# Reshaping a minibinder against an acyl carrier protein

The starting design is a 91-residue minibinder that rests its first and fourth helices against an acyl carrier protein from Actinomycetes. All structures and binding effects described here are computed, and only experiments could confirm them.

Target sequence: MLTHDAKGPIDMFEVLREILVGKLKIPPAEISPGATPDGVDLDSLAIVELSMVLEKELGVAVSEDEIKQAATLGDLAQLMARRSTKV

Starting design: PSPRERVIMALRNLARAFLSAGGESDQKIETSPKNPYAVNLIDAAKGLRPRTEAVRRGRDRLLAVLSNPRSTFDDFRSAFRELTRILKAEQ

Predicted starting complex, target first:
Amino acid sequence: MLTHDAKGPIDMFEVLREILVGKLKIPPAEISPGATPDGVDLDSLAIVELSMVLEKELGVAVSEDEIKQAATLGDLAQLMARRSTKV
Amino acid sequence: PSPRERVIMALRNLARAFLSAGGESDQKIETSPKNPYAVNLIDAAKGLRPRTEAVRRGRDRLLAVLSNPRSTFDDFRSAFRELTRILKAEQ
């Protein structure tokens, strides 16, 4: 149960980690801010699923191409933070 | 685009259509000819000319999932990931 909204930008990487582990079954040991999407074996289906999860569950609009082209998972998390719905 | 790229593109389109309609992993996908995304993926997979028996079996498994009206998105994901693994090993 997610009860921690107070952890600014670091939380977005941890949010990404939870999705990659829980939804996409990527081994937790492979996930670090310096890892690449290709390096954690995100296939074309995983990228579609990730894009949809980000939009539906977090309201974060990140396209499949943007996920595929992210230099690292840390950079992807920063993009997610920038694209978060701001109120 | 290559036959492999056509399969990947058709798969992405099917997955996107299913998931954006609110589909869950354990729910059935529409595999009948009424679903143009399933038709396109079937056509793309049939255009994949297997060089090995492993590729042939992986393609046929994907086609079997797409022809089975009881298939869920989990079945589809499993078949695609296996075929992708096989194709990657041939590179």

Binder Leu11, Phe73, Arg77 and Phe80 gather around the target's Leu45, while binder Leu19 lies against target Glu49 and Met52. Nearby, binder Arg12, Arg16, Arg77 and Arg81 form salt bridges with the target's acidic side chains.

Each design makes replacements in the parent sequence, meaning the best binder so far. Target residues are labelled as such, and all others belong to the binder.

## S20L and F76L

Ser20 on helix 1 only grazes target Met52 and Lys56, and Phe76 on helix 4 has no lasting contact with the target. Both become leucine.

The design scores above the start and becomes the parent sequence. Leu20 rests on target Met52, and Leu76 brushes target Leu45. Arg81 trades its salt bridge with target Asp43 for a hydrogen bond to the backbone of target Leu24. Added nonpolar contact may help, though the two replacements are not separated here.

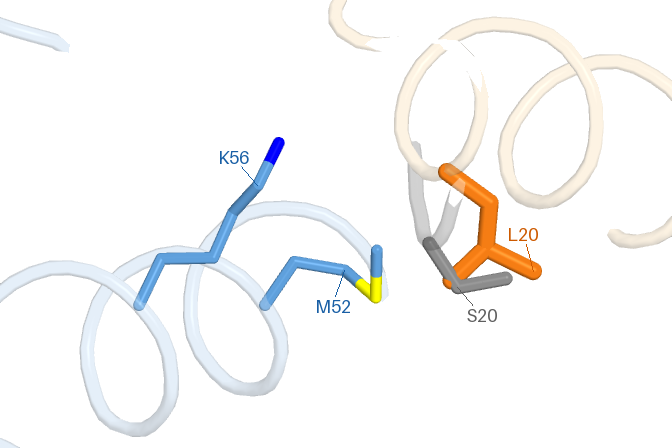
S20L beside target Met52 and Lys56, with the old side chain gray, the new one orange and target residues blue. The close-ups each come from a single predicted structure, whose polar contacts are dashed; only those that persist from model to model count as bonds in the text.

## F80R, R85Y and K88N

Along helix 4, Phe80 covers target Asp43 and Leu45, Arg85 pairs with target Asp41, and Lys88 pairs with target Asp38 and Asp41.

Replacing all three ranks far worse, and the parent sequence stays. The variant cannot be placed reliably on the target, so its contacts are unknown. Removing a hydrophobic ring and two charges that face aspartates is a plausible cause.

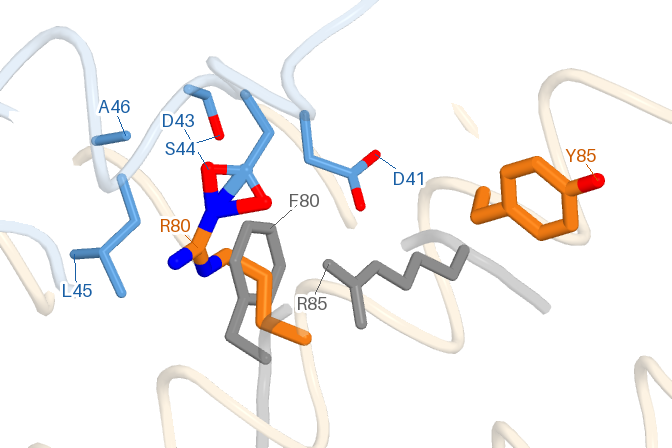
F80R and R85Y with target Asp41, Asp43, Ser44, Leu45 and Ala46.

## I8A, R12A and I86A

On helix 1, Ile8 skims target Ser44, while Arg12 lies on target Val48 and pairs with target Glu64. Ile86 on helix 4 makes no consistent target contact.

With alanine at all three, the design is predicted to bind better and is carried forward. Ala8 gains a backbone hydrogen bond with target Ser44, while Ala12 gives up the salt bridge. Shorter side chains may let helix 1 settle more comfortably, but no single replacement can take the credit.

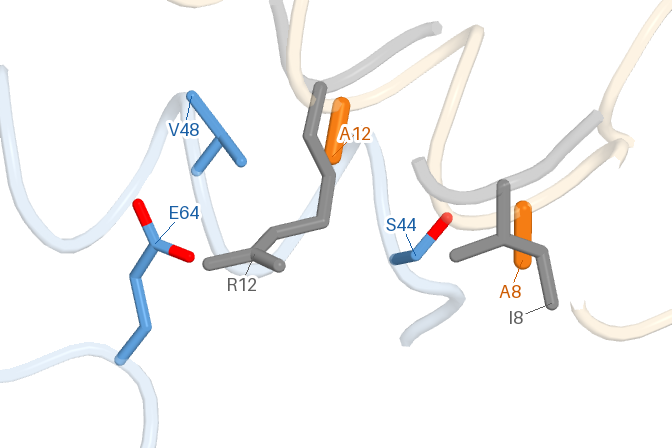
R12A and I8A with target Ser44, Val48 and Glu64.

## R77N

Arg77 on helix 4 lies against target Leu24 and Leu45 and forms a salt bridge with target Glu49.

Asparagine scores far below the parent sequence and is dropped. It still touches target Leu45 and hydrogen-bonds to target Glu49, but the charge pairing is gone, and Arg81 loses its bonds to the backbone of target Leu24 and Lys25. Arginine's length and charge probably both matter.

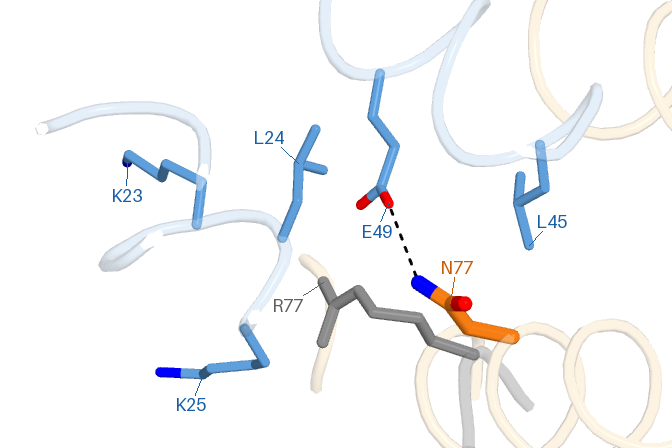
R77N among target Lys23, Leu24, Lys25, Leu45 and Glu49.

## L20S

Leu20, which leans on target Met52 from helix 1, returns to serine.

The ranking is about the same, so leucine stays. Ser20 hardly reaches target Met52, suggesting that this contact is worth little and that the earlier gain may owe more to F76L.

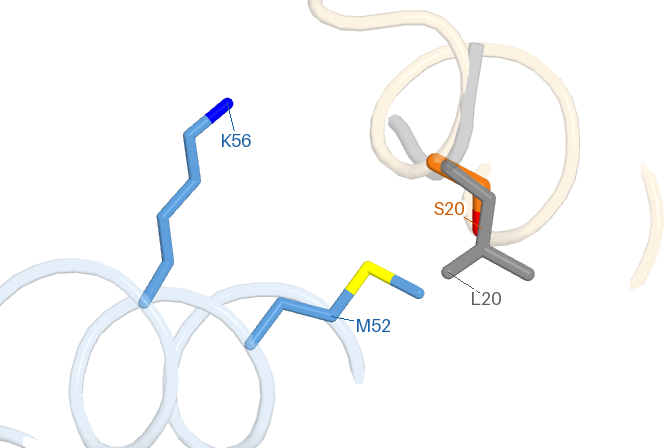
L20S beside target Met52 and Lys56.

## A12L and R77L

Leucine replaces both Ala12, in light contact with target Val48, and Arg77, which spans target Leu24, Leu45 and Glu49.

Predicted binding is far worse, and neither replacement is kept. No dependable model of the complex emerges. Leucine cannot pair with glutamate, so a loss at position 77 would agree with R77N, although Leu12 may contribute.

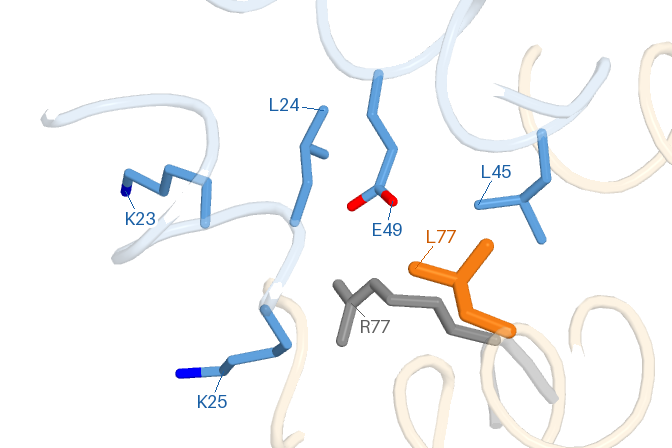
R77L, overlaid on the parent's pose, with target Lys23, Leu24, Lys25, Leu45 and Glu49.

## A15V

Ala15 on helix 1 sits against target Val48. Valine adds two methyl groups there.

The design scores about level with the parent sequence, which is retained. Val15 reaches both target Leu45 and Val48, and Arg77 picks up target Lys25, but Ala8 loses its hydrogen bond with target Ser44. The gains and the loss may cancel.

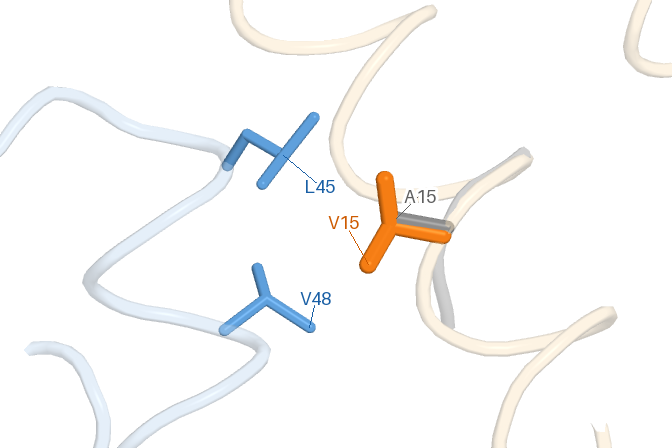
A15V with target Leu45 and Val48.

## F73H

Phe73 on helix 4 lays its ring against target Leu45 and Glu49. Histidine offers a smaller, more polar ring.

This design ranks worse and is set aside. His73 hydrogen-bonds to target Glu49 but no longer covers target Leu45. A polar bond that competes with water probably fails to repay the lost hydrophobic contact.

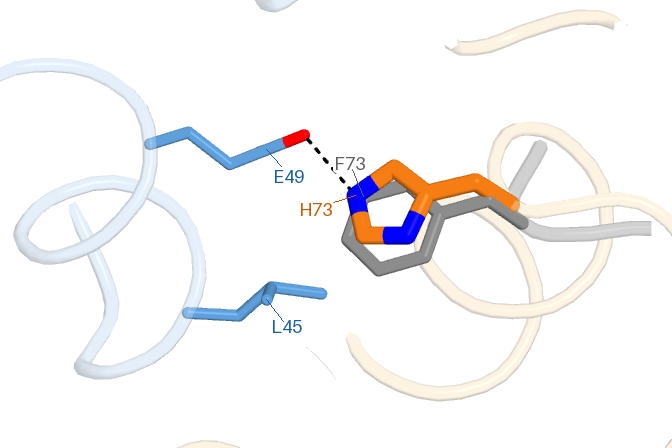
F73H with target Leu45 and Glu49.

## R77A

Arg77, the partner of target Leu24, Leu45 and Glu49, now becomes alanine.

The result falls far below the parent sequence, so arginine remains. Ala77 keeps only a faint contact with target Leu45. Arg81 again loses its bonds to the target backbone, and Thr84 leaves target Asp43, suggesting that Arg77 also helps hold its neighbours in place.

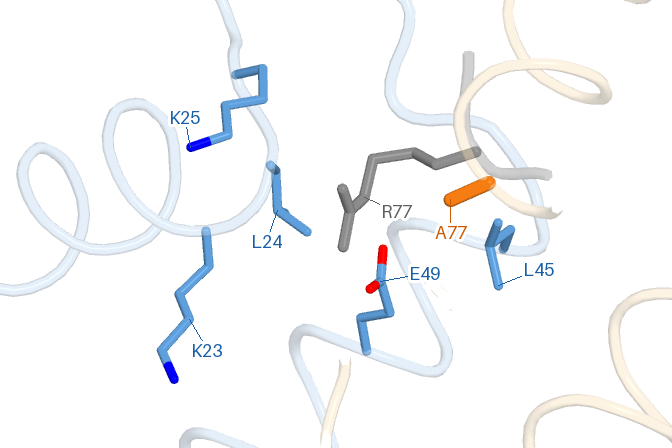
R77A among target Lys23, Leu24, Lys25, Leu45 and Glu49.

## A12V, R16Q and L19F

On helix 1, Ala12 grazes target Val48 and Arg16 pairs with target Glu64. Leu19 contacts target Glu49 and Met52 and has a backbone hydrogen bond with target Lys56.

Together the replacements are predicted to bind worse, and none is adopted. Val12 fits against target Val48 and Phe19 keeps leucine's packing partners, but Gln16 forms no salt bridge. The hydrogen bonds with target Ser44 and Lys56 disappear, as does Leu20's contact with target Met52. The cost may be spread along the helix.

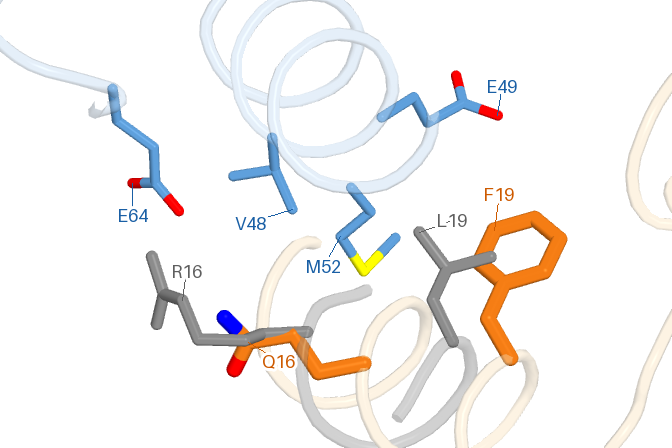
L19F and R16Q with target Val48, Glu49, Met52 and Glu64.

## A12L and R81N

Ala12 lies just within reach of target Val48, while Arg81 on helix 4 hydrogen-bonds to the backbone of target Leu24 and Lys25.

The pair ranks far worse and is discarded. Leu12 meets target Ser44 and Leu45, but Asn81 only brushes target Asp43. Ala8 and Lys88 each lose a hydrogen bond, and Phe73 comes off target Leu45. Asparagine is probably too short to stand in for arginine, and Leu12 may also shift the binder.

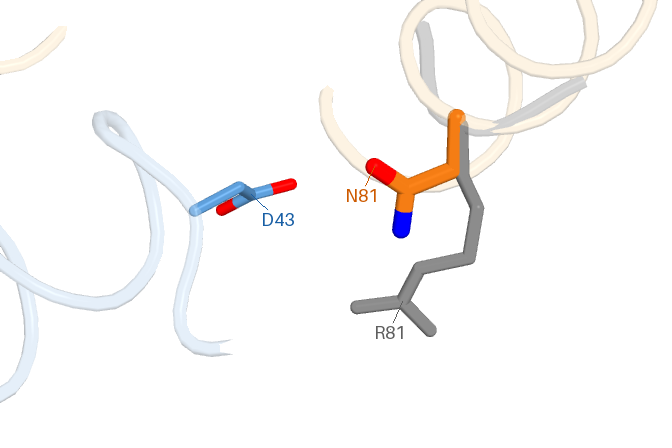
R81N near target Asp43, with the old binder overlaid on the new pose.

## L11G

Leu11 on helix 1 presses against target Leu45. Glycine removes its side chain entirely.

The design scores far above the parent sequence and takes its place. Gly11 scarcely touches target Leu45, but Ala12 now meets target Ser44 and Ala15 reaches target Leu45. Glycine usually destabilizes a helix, so the likely explanation is that leucine's bulk stood in the way of a closer fit. A side chain can touch the target and still be a hindrance.

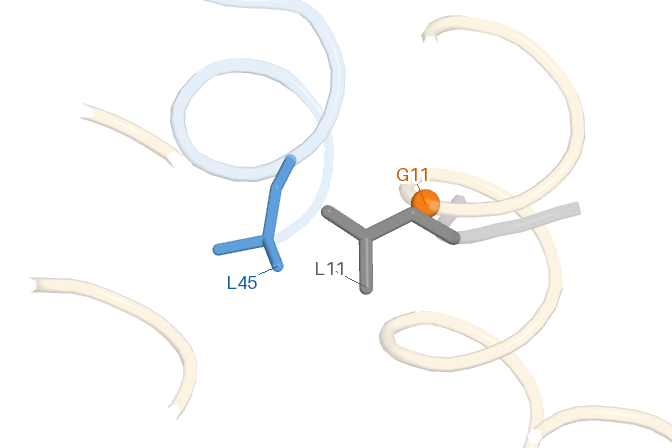
L11G beside target Leu45.

## A12R, R16K and L41I

Ala12 rests on target Ser44, and Arg16 lies on target Val48 while pairing with target Glu64. Leu41, on the binder's second helix, has no stable target contact.

Predicted binding is essentially unchanged, and the parent sequence stands. Arg12 takes over the salt bridge with target Glu64, while Lys16 keeps only target Val48. Arg81 switches from target Leu24 and Lys25 to target Glu30 and the backbone of target Val40 and Asp41. These look like exchanges of similar value, and position 12 evidently can hold a long side chain in this setting.

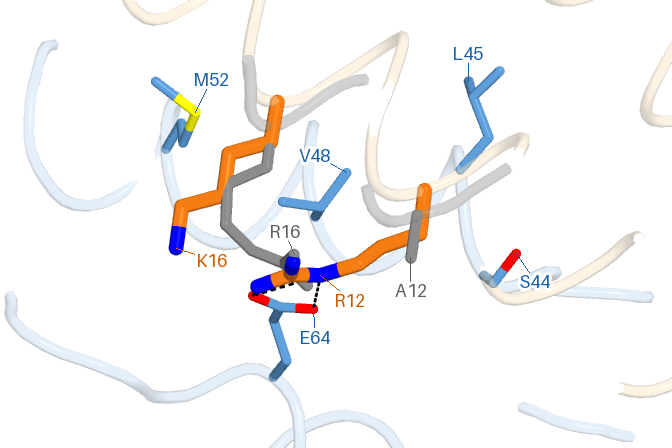
A12R and R16K with target Ser44, Leu45, Val48, Met52 and Glu64.

## R16H and L19F

Aromatic rings replace Arg16, which contacts target Val48 and Glu64, and Leu19, which contacts target Glu49 and Met52.

The design ranks about even with the parent sequence and is not carried forward. His16 hydrogen-bonds to target Glu64, and Phe19 keeps leucine's partners. Arg81 again moves toward target Glu30, while Ala12 and Ala15 each lose a contact. Both replaced positions appear tolerant when their partners stay engaged.

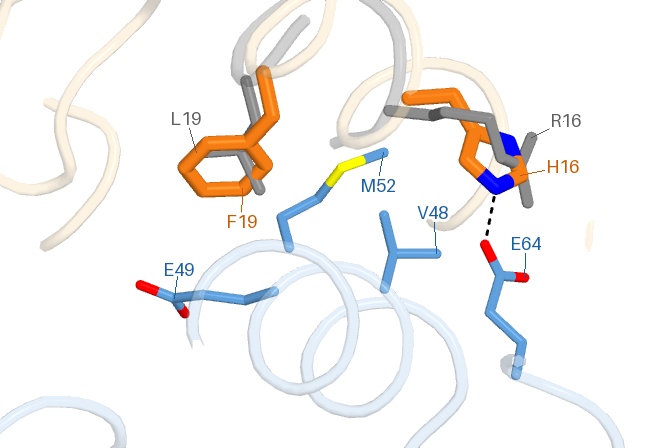
R16H and L19F with target Val48, Glu49, Met52 and Glu64.

## R16L and R81I

Arg16 touches target Val48 and pairs with target Glu64. Arg81 bonds to the backbone of target Leu24 and Lys25 and lies against target Asp41. Both become hydrophobic.

This combination scores below the parent sequence, so both arginines stay. Leu16 holds on to target Val48 alone, and Ile81 merely skims target Asp41 and Asp43. Neither side chain can donate a hydrogen bond or complement an acid, which probably explains the decline, though their shares are unknown.

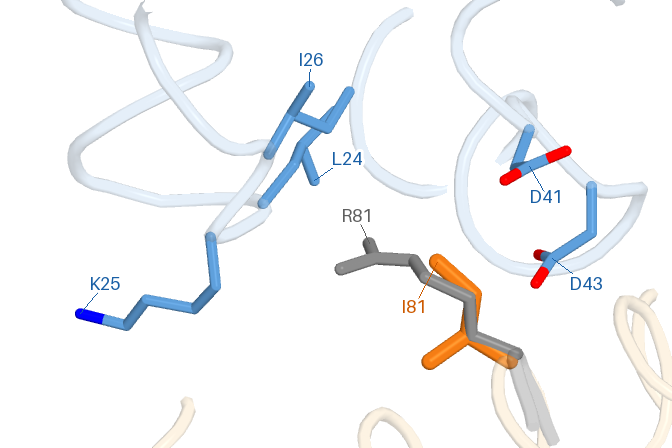
R81I with target Leu24, Lys25, Ile26, Asp41 and Asp43.

## F73Y, L76F and R77K

Phe73, Leu76 and Arg77 all touch target Leu45 from helix 4. Arg77 also pairs with target Glu49, contacts target Leu24 and bonds to the backbone of target Lys23.

The design is predicted to bind worse, leaving the parent sequence in place. Tyr73 hydrogen-bonds to target Glu49 but leaves target Leu45, as histidine did, while Phe76 maintains contact with that leucine. Lys77 preserves the salt bridge but loses target Lys23 and Leu24. Charge alone may be insufficient at position 77, although any of the three replacements could contribute.

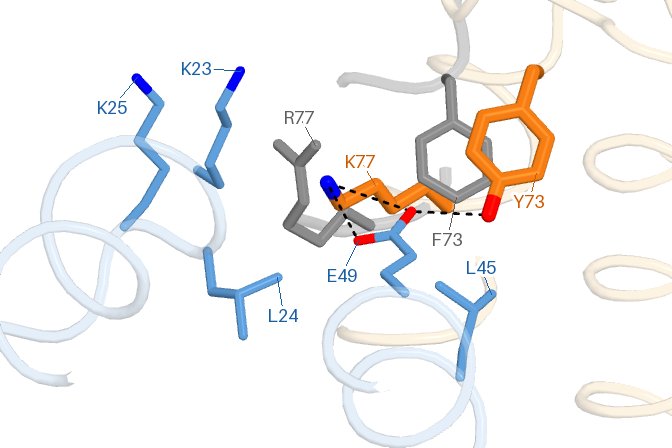
R77K and F73Y with target Lys23, Leu24, Lys25, Leu45 and Glu49.

## The final design and what the target wants

The best design carries I8A, L11G, R12A, S20L, F76L and I86A. It ranks far better than the start, and its interface is modelled with confidence.

Final sequence: PSPRERVAMAGANLARAFLLAGGESDQKIETSPKNPYAVNLIDAAKGLRPRTEAVRRGRDRLLAVLSNPRSTFDDLRSAFRELTRALKAEQ

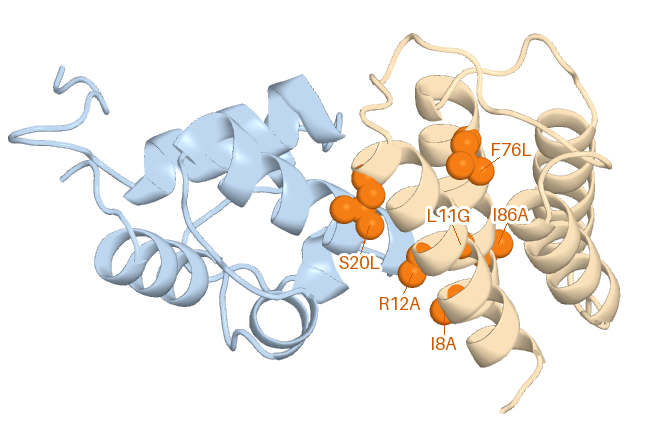
The final complex, with the target pale blue, the binder pale orange and the side chains that differ from the start as orange spheres.

The predictions favor a roomy hydrophobic cradle for target Leu45, built from Phe73, Leu76 and Phe80 on helix 4, with Gly11 and Ala15 on helix 1. Making space at position 11 is the clearest single gain, and position 15 accepts alanine or valine.

Around this cradle, they favor long, positively charged side chains. Arg77 has the strongest support, reaching target Glu49 and the backbone of target Lys23. Arg81 bonds to the neighbouring target backbone, and Arg85 and Lys88 meet the patch formed by target Asp38 and Asp41, although the evidence for these three, as for Leu76 and Phe80, comes from combined replacements.

Positions 12, 16, 19 and 20 allow more variety, with the better-ranked designs keeping a polar partner for target Glu64 and a nonpolar one for target Met52. The predictions argue against leucine's bulk at position 11, a polar ring at 73, and shorter or uncharged side chains at 77 and 81.